Reading a nanobody interface on a NIPSNAP family protein

The surface this nanobody covers combines helices, which present both acidic and nonpolar side chains, with loops that carry several aromatic and aliphatic ones. It belongs to a NIPSNAP family containing protein from Verrucomicrobiales. All structures and binding effects here are computed predictions, not measurements.

Target sequence: MKRFIITFTTFISISFTAYAKEYYELRTYKLNSPEKAVAFDKMMAAAVPLLATTELKSIGVFKARGDKSGDKNWRYVLKSCSSLDALAESSSALANEGFLEQARDYLSYAKSDPSFSRISISTFVAFDGFPELISPGKDEGGKRYFELRTYESHNELKAYLKVKMFNDGELDIFADVGLKGVFFGRALSGENLPNLTYMLVYDDEDQKKSAWNSFIKSPAWEAMKSEEMYKDTVSKIISTFLVPTVYSQIR

Starting nanobody: QVQLVESGGALVQPGGSLRLSCAASGFTFSIITMRWYRQAPGKEREWVAGIYLKIGVTSYEDSVKGRFTISRDDARNTVYLQMNSLKPEDTAVYYCAARARLPYRYYVPKDYWGQGTQVTVSS

Modelled complex:
């Protein structure tokens, strides 16, 4: 009797198909007032279609969900692409008279009363286990929102090990319990280094609570977090809840 | 092309042992978990045991814990369910399932099912 042997790519030896890993840029605009946020939105509604003519793959623009975190007027601009050169060159599409007209209000505040207090820019390379940004499908329930999560580490080895933890099995557990990823990135530059940053999307509050409860109670997660290699890899967690603007490509 | 094939179902006496096999083939993407389910006549299909392939963690439904053991043979792409101290209550069709994360276009995993194998525990 012939043995049935699973041919070629065994399920144990199946390697994730090597795709070129994406790069991400996250800009945080700390806008100073509601009026300045409106001016920013007018500009960015004109910018997104122009940026879509470049080599960028996705352009997401988000604002705070609610006003509990002190970032009510802030805007978060996420760009994804296959190269850092594409990120660097994308702004050239904005050298456009029609765009500059739409940006006039945002760009015309006086030095003593500027539109923003700070712009922060971070760049990331995707995780091996989640190499491309995945935009969610249609929001069937109308209650969708996003969470941006940053995990800081107290040194570069611990940061590497936390990324490794995600690749070794944590991403699989996330998928299994319904924690739906948008992107996962290891920080190359920006604030709060070293860190990793990722974005999740939730159908609604109940789905978020159910998925996280399933994750926390997962025997697979308990086994992973008890491994000596992964201990003490996170020194701080920053969580920001977001909703997309109406003109965002990721919504 | 994606295929899960269960085998090893049989008639056994109470207290006996049996090993089920689930051979996976045609998968070109990552399998997250392999799971065993069972369905007794007139009842709903219920989860029995599972394994996360990358991390090797196993879990079991309470009524089978200590009696059933899930294991794997990487060379054969096969997952086993060793069933010891079998009881008449274990009589069911046993199904193998694979949960897989499809290539990049999906973030919600997909389940694949075998056809099932009959286990009967009877005097």
């Amino acid at each position: 009797m012939k043995r049935f042997i699973i041919t070629f790519t065994t399920f144990i030896s199946i390697s994730f198909t090597a795709y070129a890993k994406e790069y991400y840029e996250l800009r945080t605009y700390k806008l100073n007032s509601p009026e300045k946020a409106v001016a920013f939105d007018k500009m960015m509604a004109a910018a997104v279609p122009l940026l879509a003519t470049t080599e960028l793959k996705s352009i997401g623009v988000f604002k705070a969900r609610g006003d509990k975190s002190g970032d009510k007027n802030w805007r978060y601009v996420l760009k994804s692409c296959s190269s850092l050169d594409a990120l660097a060159e994308s702004s050239s599409a904005l050298a456009n008279e029609g765009f500059l007209e739409q940006a006039r209000d945002y760009l015309s505040y006086a030095k003593s009363d500027p539109s923003f207090s700070r712009i922060s820019i971070s760049t990331f390379v995707a995780f091996d286990g989640f190499p491309e940004l995945i935009s969610p499908g249609k929001d069937e329930g109308g209650k969708r929102y996003f969470e941006l999560r940053t995990y800081e580490s107290h040194n570069e080895l611990k940061a590497y090990l936390k990324v490794k933890m995600f690749n070794d099995g944590e991403l699989d557990i996330f998928a299994d319990v319904g924690l739906k990823g948008v992107f996962f990135g290891r920080a190359l530059s920006g604030e709060n280094l070293p860190n990793l940053t990722y974005m999740l999307v939730y159908d609604d509050e109940d789905q978020k609570k159910s998925a996280w409860n399933s994750f926390i109670k997962s025997p697979a997660w308990e086994a992973m977090k008890s491994e000596e290699m992964y201990k003490d890899t996170v020194s701080k967690i920053i969580s920001t809840f977001l909703v997309p603007t109406v003109y965002s490509q990721i919504r | 092309q994606v295929q899960l094939v269960e085998s090893g179902g049989a008639l056994v006496q109470p207290g006996g042992s049996l090993r089920l096999s689930c051979a996976a083939s045609g998968f070109t993407f990552s399998i997250i978990t392999m799971r065993w389910y069972r369905q007794a006549p007139g009842k709903e299909r219920e989860w029995v045991a599972g394994i996360y392939l990358k991390i090797g963690v196993t879990s079991y439904e309470d009524s089978v814990k200590g009696r059933f053991t899930i294991s794997r043979d990487d060379a054969r792409n096969t997952v086993y369910l060793q069933m010891n101290s079998l009881k008449p209550e274990d009589t069911a069709v046993y199904y193998c399932a694979a949960r897989a994360r499809l290539p990049y276009r999906y973030y919600v995993p997909k389940d694949y099912w075998g056809q099932g194998t009959q286990v009967t525990v009877s005097s």

Numbering runs sequentially along each chain, with no antibody scheme. Each mutant is made from, and compared with, the best design so far, called the baseline.

What's the binding verdict on R101L, in the binder's CDR3 loop?

Result: Indifferent, with no real change predicted, so the baseline stays. Binder Arg101 forms a salt bridge with target Asp172, hydrogen bonds to the backbone of target Gly129 and rests against target Ala175. Leucine keeps only the Ala175 contact, and the binder shifts. Arginine's polar bonds may earn little more than the cost of pulling its charge out of water.

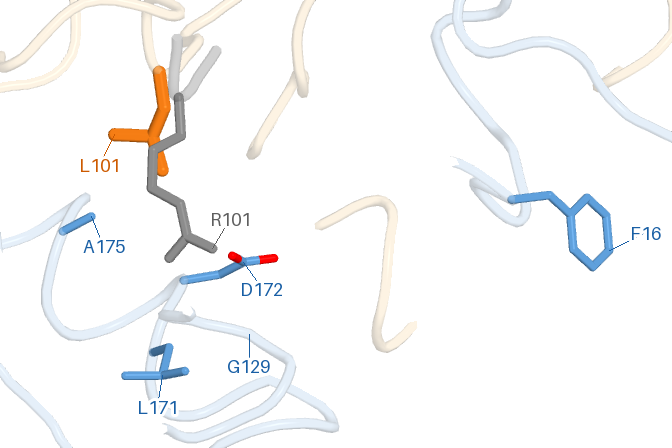
R101L, with the old side chain in gray, the new one in orange and target residues, including Gly129, Asp172 and Ala175, in blue. These views use one predicted model apiece and draw its polar contacts as dashes; some don't hold up in repeat predictions, and the text doesn't count them.

Is it correct to say that R101Y, at the same position, outperforms the baseline?

Result: Yes, it is predicted to bind better, and it becomes the baseline. Binder Tyr101 gives up the salt bridge and the Gly129 bond, but hydrogen bonds to target Asp172 and lies against both Asp172 and Ala175. A broad ring with a polar tip plausibly suits this mixed patch better than arginine or leucine does. As the binder resettles, its Tyr107 reaches target Pro131, while its Ile31 and Asn77 stop packing against target Phe11.

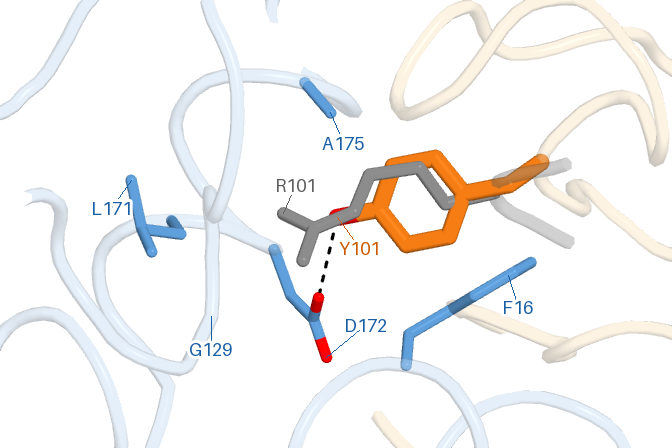
R101Y beside target Gly129, Leu171, Asp172 and Ala175.

Could R105L, further along CDR3, weaken the interaction?

Result: Yes, predicted binding is far weaker, and the swap is dropped. Neither arginine nor leucine holds a lasting contact with the target here, so direct contacts do not explain the loss. The binder does shift, which might reflect a change in the loop's shape.

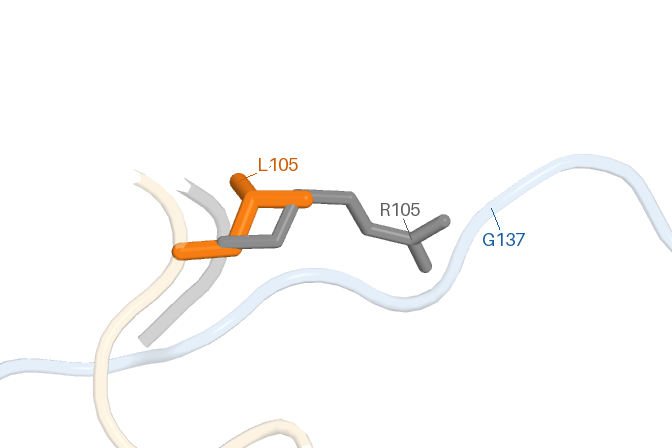
R105L with target Gly137.

What's the verdict on I31M in CDR1 together with L53W in CDR2?

Result: Unfavorable, with weaker binding predicted, so neither is kept. In the baseline, neither binder Ile31 nor Leu53 touches the target consistently. In the mutant, Met31 only grazes target Asp172, Trp53 finds no regular partner, and the binder moves. The contacts offer no clear cause, and neither swap can be blamed alone.

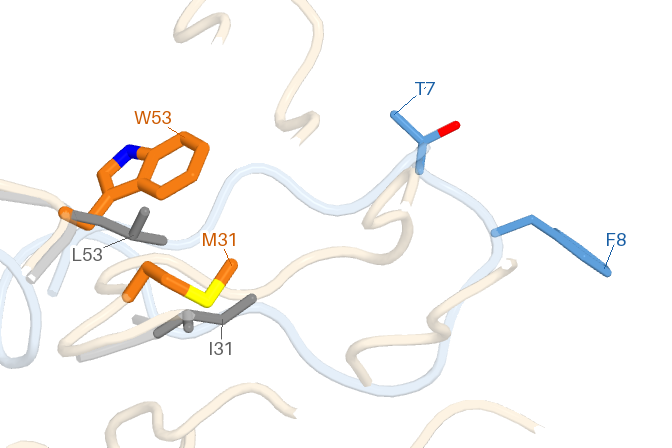
I31M and L53W with target Thr7 and Phe8.

Does the mutant with I55F in CDR2 and Y106G in CDR3 outperform the baseline?

Result: No, it is predicted to do far worse and is set aside. Binder Ile55 sits against target Ala220 and Met224, and binder Tyr106 against target Glu132. The mutant cannot be placed reliably on the target, so its contacts are unknown. Phenylalanine may crowd the helix, or glycine may loosen CDR3, but the pair does not separate these possibilities.

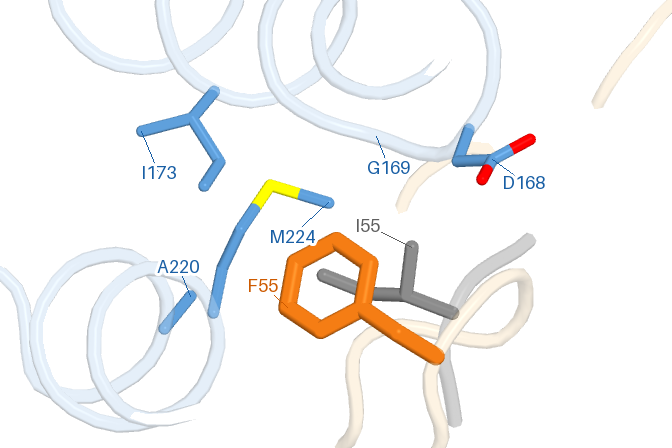
I55F among target Ile173, Ala220 and Met224.

Could Y107N, in CDR3, weaken the interaction?

Result: Unlikely; it is expected to strengthen it, and it joins the baseline. Binder Tyr107 lies along target Gly129, Phe130 and Pro131 and hydrogen bonds to the Gly129 backbone. Asn107 keeps Phe130, meets target Ile134, Lys180 and Gly181, and bonds to the Gly181 backbone instead. The short amide seems to fit between these loops, where exposed backbone offers a polar partner.

The binder also repositions, which may contribute. Its Ala24 meets target Phe11, and its Ile55 trades target Ala220 for Gly169 and Ile173.

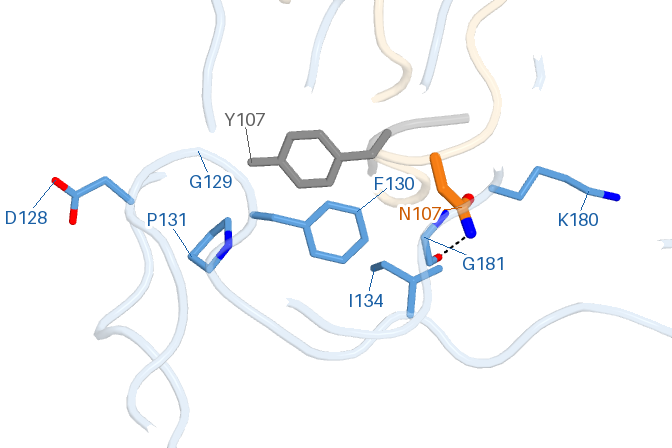
Y107N with target Gly129, Phe130, Pro131, Ile134, Lys180 and Gly181.

What's the binding verdict on Y52L plus V57M, both in CDR2?

Result: Strongly unfavorable, with far weaker binding predicted, so the baseline stands. Binder Tyr52 contacts target Ile173, Asp176 and Ala220 and hydrogen bonds to Asp176, while binder Val57 touches target Ala220 and Ala223. No dependable bound arrangement emerges for the mutant. Leucine lacks tyrosine's ring and hydroxyl, a plausible cost, though the longer methionine could also be responsible.

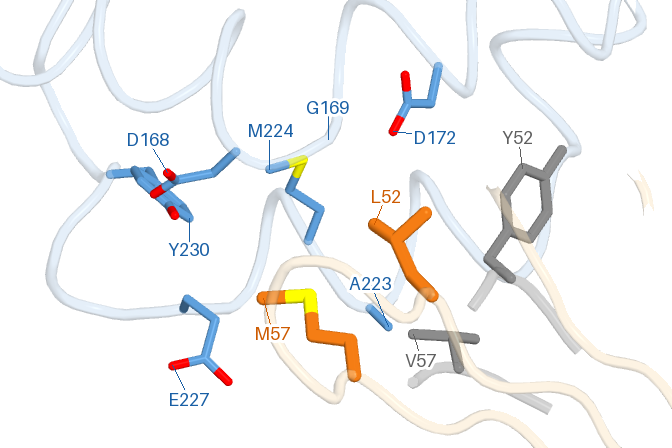
Y52L and V57M with target residues including Asp172, Ala223 and Met224.

Is it correct to say that K54R in CDR2 with R99K in CDR3 outperforms the baseline?

Result: Yes, modelled binding improves, and both swaps carry forward. Like the lysine before it, binder Arg54 touches target Asp168 and forms a salt bridge with Asp172, but it lacks the hydrogen bond to the backbone of target Asn167. Binder Lys99 keeps arginine's packing and salt bridge with target Asp176, while losing the bond to that residue's backbone. Both positive charges still face aspartates, yet the contacts do not explain the gain, and neither swap can take the credit alone.

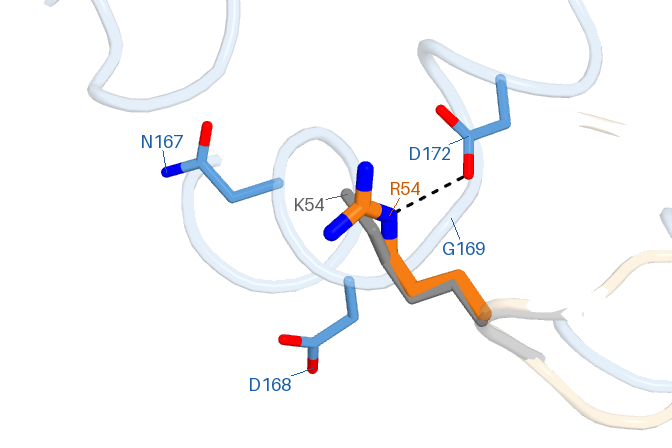
K54R beside target Asn167, Asp168, Gly169 and Asp172.

Could I55L, in CDR2, weaken the interaction?

Result: Unlikely; predicted binding stays similar, and isoleucine remains. Binder Ile55 now nestles against target Ile173, Ala220 and Met224. Leucine exchanges Ala220 for Gly169, and binder Asn77 loses its packing against target Phe11. This largely nonpolar patch appears to accept either aliphatic shape.

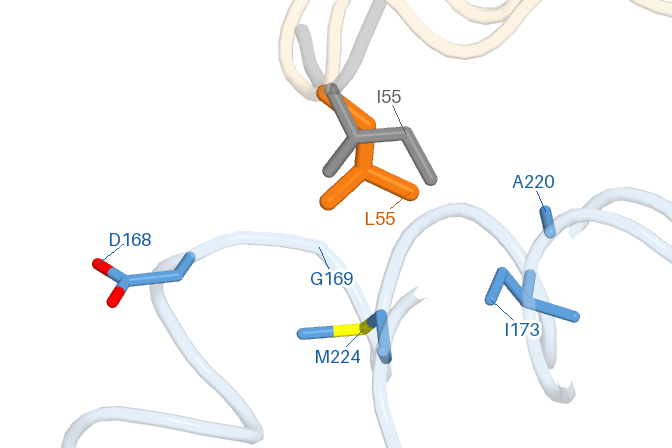
I55L among target Gly169, Ile173, Ala220 and Met224.

What's the verdict on T33N in CDR1 combined with Y101N in CDR3?

Result: Unfavorable by a wide margin in predicted binding, so both are dropped. Binder Thr33 only brushes target Asp176, whereas Asn33 hydrogen bonds to it. Binder Asn101, however, loses tyrosine's hold on target Asp172 and scarcely reaches Ala175. The binder shifts, its Arg35 loses a salt bridge with target Asp176, and its Asn107 and Val108 leave target Ile134 and Lys180, respectively. The new hydrogen bond apparently cannot make up for these losses.

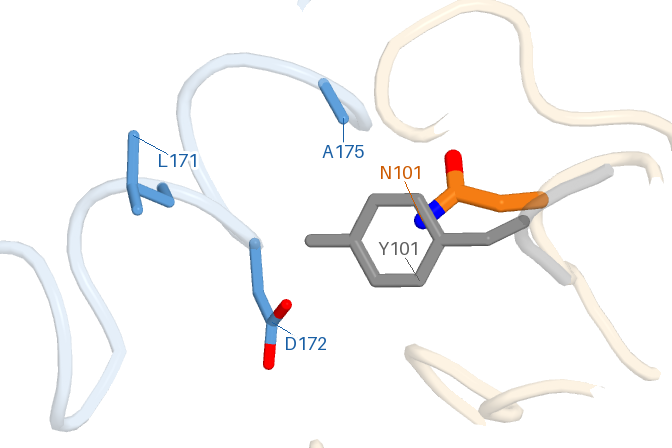
Y101N, from the paired mutant, with target Leu171, Asp172 and Ala175.

Does Y101N on its own outperform the baseline?

Result: No, it is predicted to underperform, so binder Tyr101 stays. Asparagine again loses the hydrogen bond and packing at target Asp172 and only skims Ala175, while binder Val108 leaves target Lys180. It is probably too short to stand in for the ring. The drop is smaller than with the pair, suggesting that T33N adds harm, at least alongside Asn101.

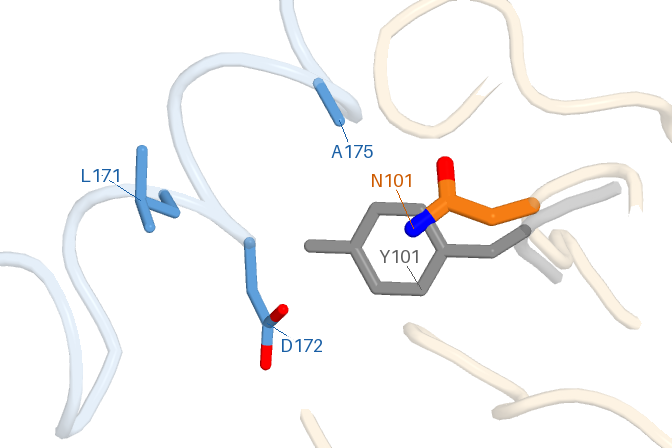
Y101N alone, with target Leu171, Asp172 and Ala175.

Could K99H, in CDR3, weaken the interaction?

Result: Yes, computed binding is weaker, and lysine is retained. Binder His99 still touches target Asp176, but a hydrogen bond replaces the salt bridge. Histidine is mostly uncharged near neutral pH, so the position seems to prefer the positive charge that lysine and arginine both supply.

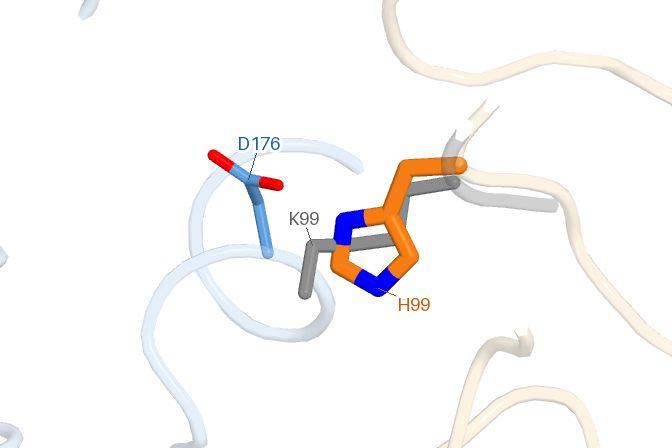
K99H beside target Asp176.

What's the binding verdict on Y106F, in CDR3?

Result: Indifferent, with little predicted change, so the baseline keeps tyrosine. Binder Tyr106 now lies against target Tyr19, Phe130, Pro131 and Ile134. Phenylalanine preserves all of these and adds target Phe16. The ring probably does the work in this nonpolar cluster, with the hydroxyl contributing little.

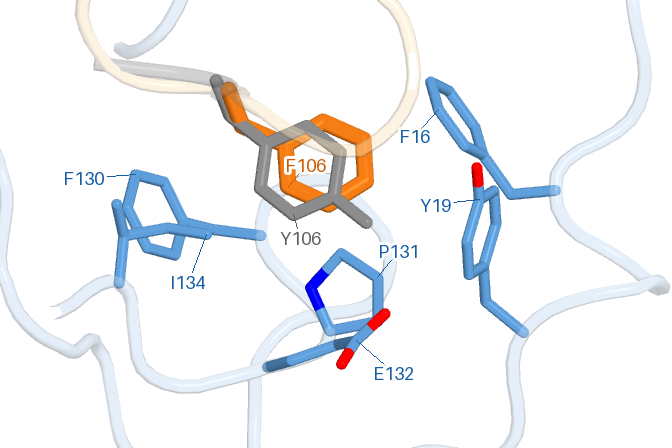
Y106F among target Phe16, Tyr19, Phe130, Pro131 and Ile134.

Does F29T in CDR1 with P109L in CDR3 outperform the baseline?

Result: No, predicted binding is far weaker, and neither swap is kept. Binder Phe29 lightly touches target Ser15 and Thr17, while Thr29 has no lasting contact. Binder Leu109 keeps proline's contact with target Ala175 and adds Asp176. Nearby, packing is lost between binder Lys99 and target Asp176, binder Tyr101 and target Asp172, and binder Val108 and target Lys180. Proline may brace CDR3 and phenylalanine may support CDR1, so either swap could be at fault.

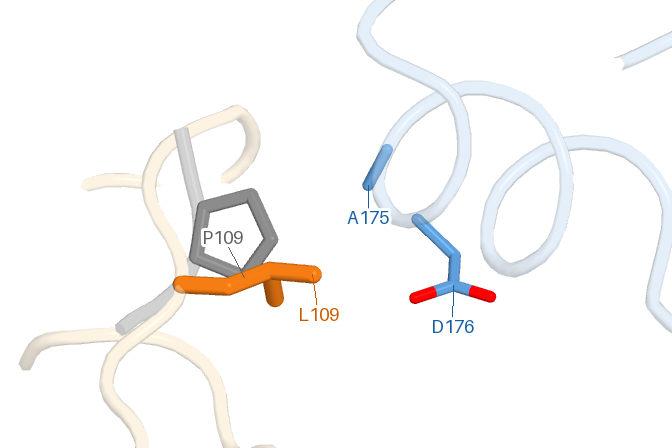
P109L beside target Ala175 and Asp176.

The best design in the series carries K54R, R99K, R101Y and Y107N. It is predicted to bind far better than the start, with a confidently modelled interface.

Final nanobody: QVQLVESGGALVQPGGSLRLSCAASGFTFSIITMRWYRQAPGKEREWVAGIYLRIGVTSYEDSVKGRFTISRDDARNTVYLQMNSLKPEDTAVYYCAAKAYLPYRYNVPKDYWGQGTQVTVSS

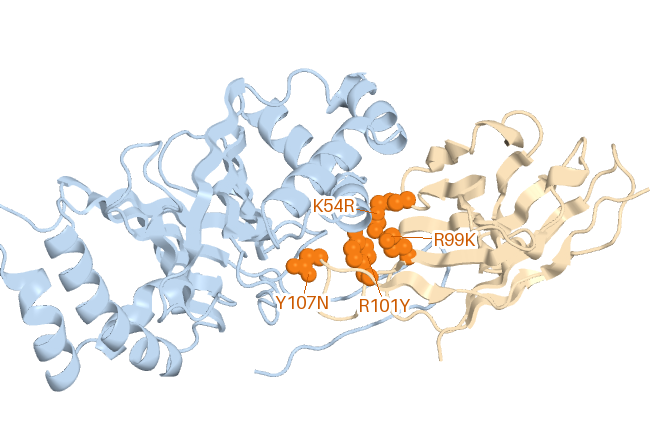
The whole final complex, with the target in pale blue, the binder in pale orange and the side chains that differ from the start as orange spheres.

What, then, does this target want from a binder? Along its acidic helical surface, the predictions favor positive charges and tyrosines: binder Arg54 and Tyr101 facing target Asp172, and binder Arg35, Tyr52 and Lys99 facing target Asp176. They favor isoleucine or leucine at binder position 55 against target Ile173 and Met224, an aromatic ring at 106 against target Tyr19, Phe130, Pro131 and Ile134, and a small amide at 107 to meet the backbone of target Gly181. Binder Ile31, Leu53, Asn77 and Val79 also surround target Phe11 in the final model, though no mutant isolates their value.

The predictions argue against histidine at binder position 99, asparagine at 101, and leucine at 105, even though that last position has no lasting target contact. They also disfavor the paired swaps at 31 and 53, 55 and 106, 52 and 57, 33 and 101, and 29 and 109, several of which add a contact and still lower predicted binding.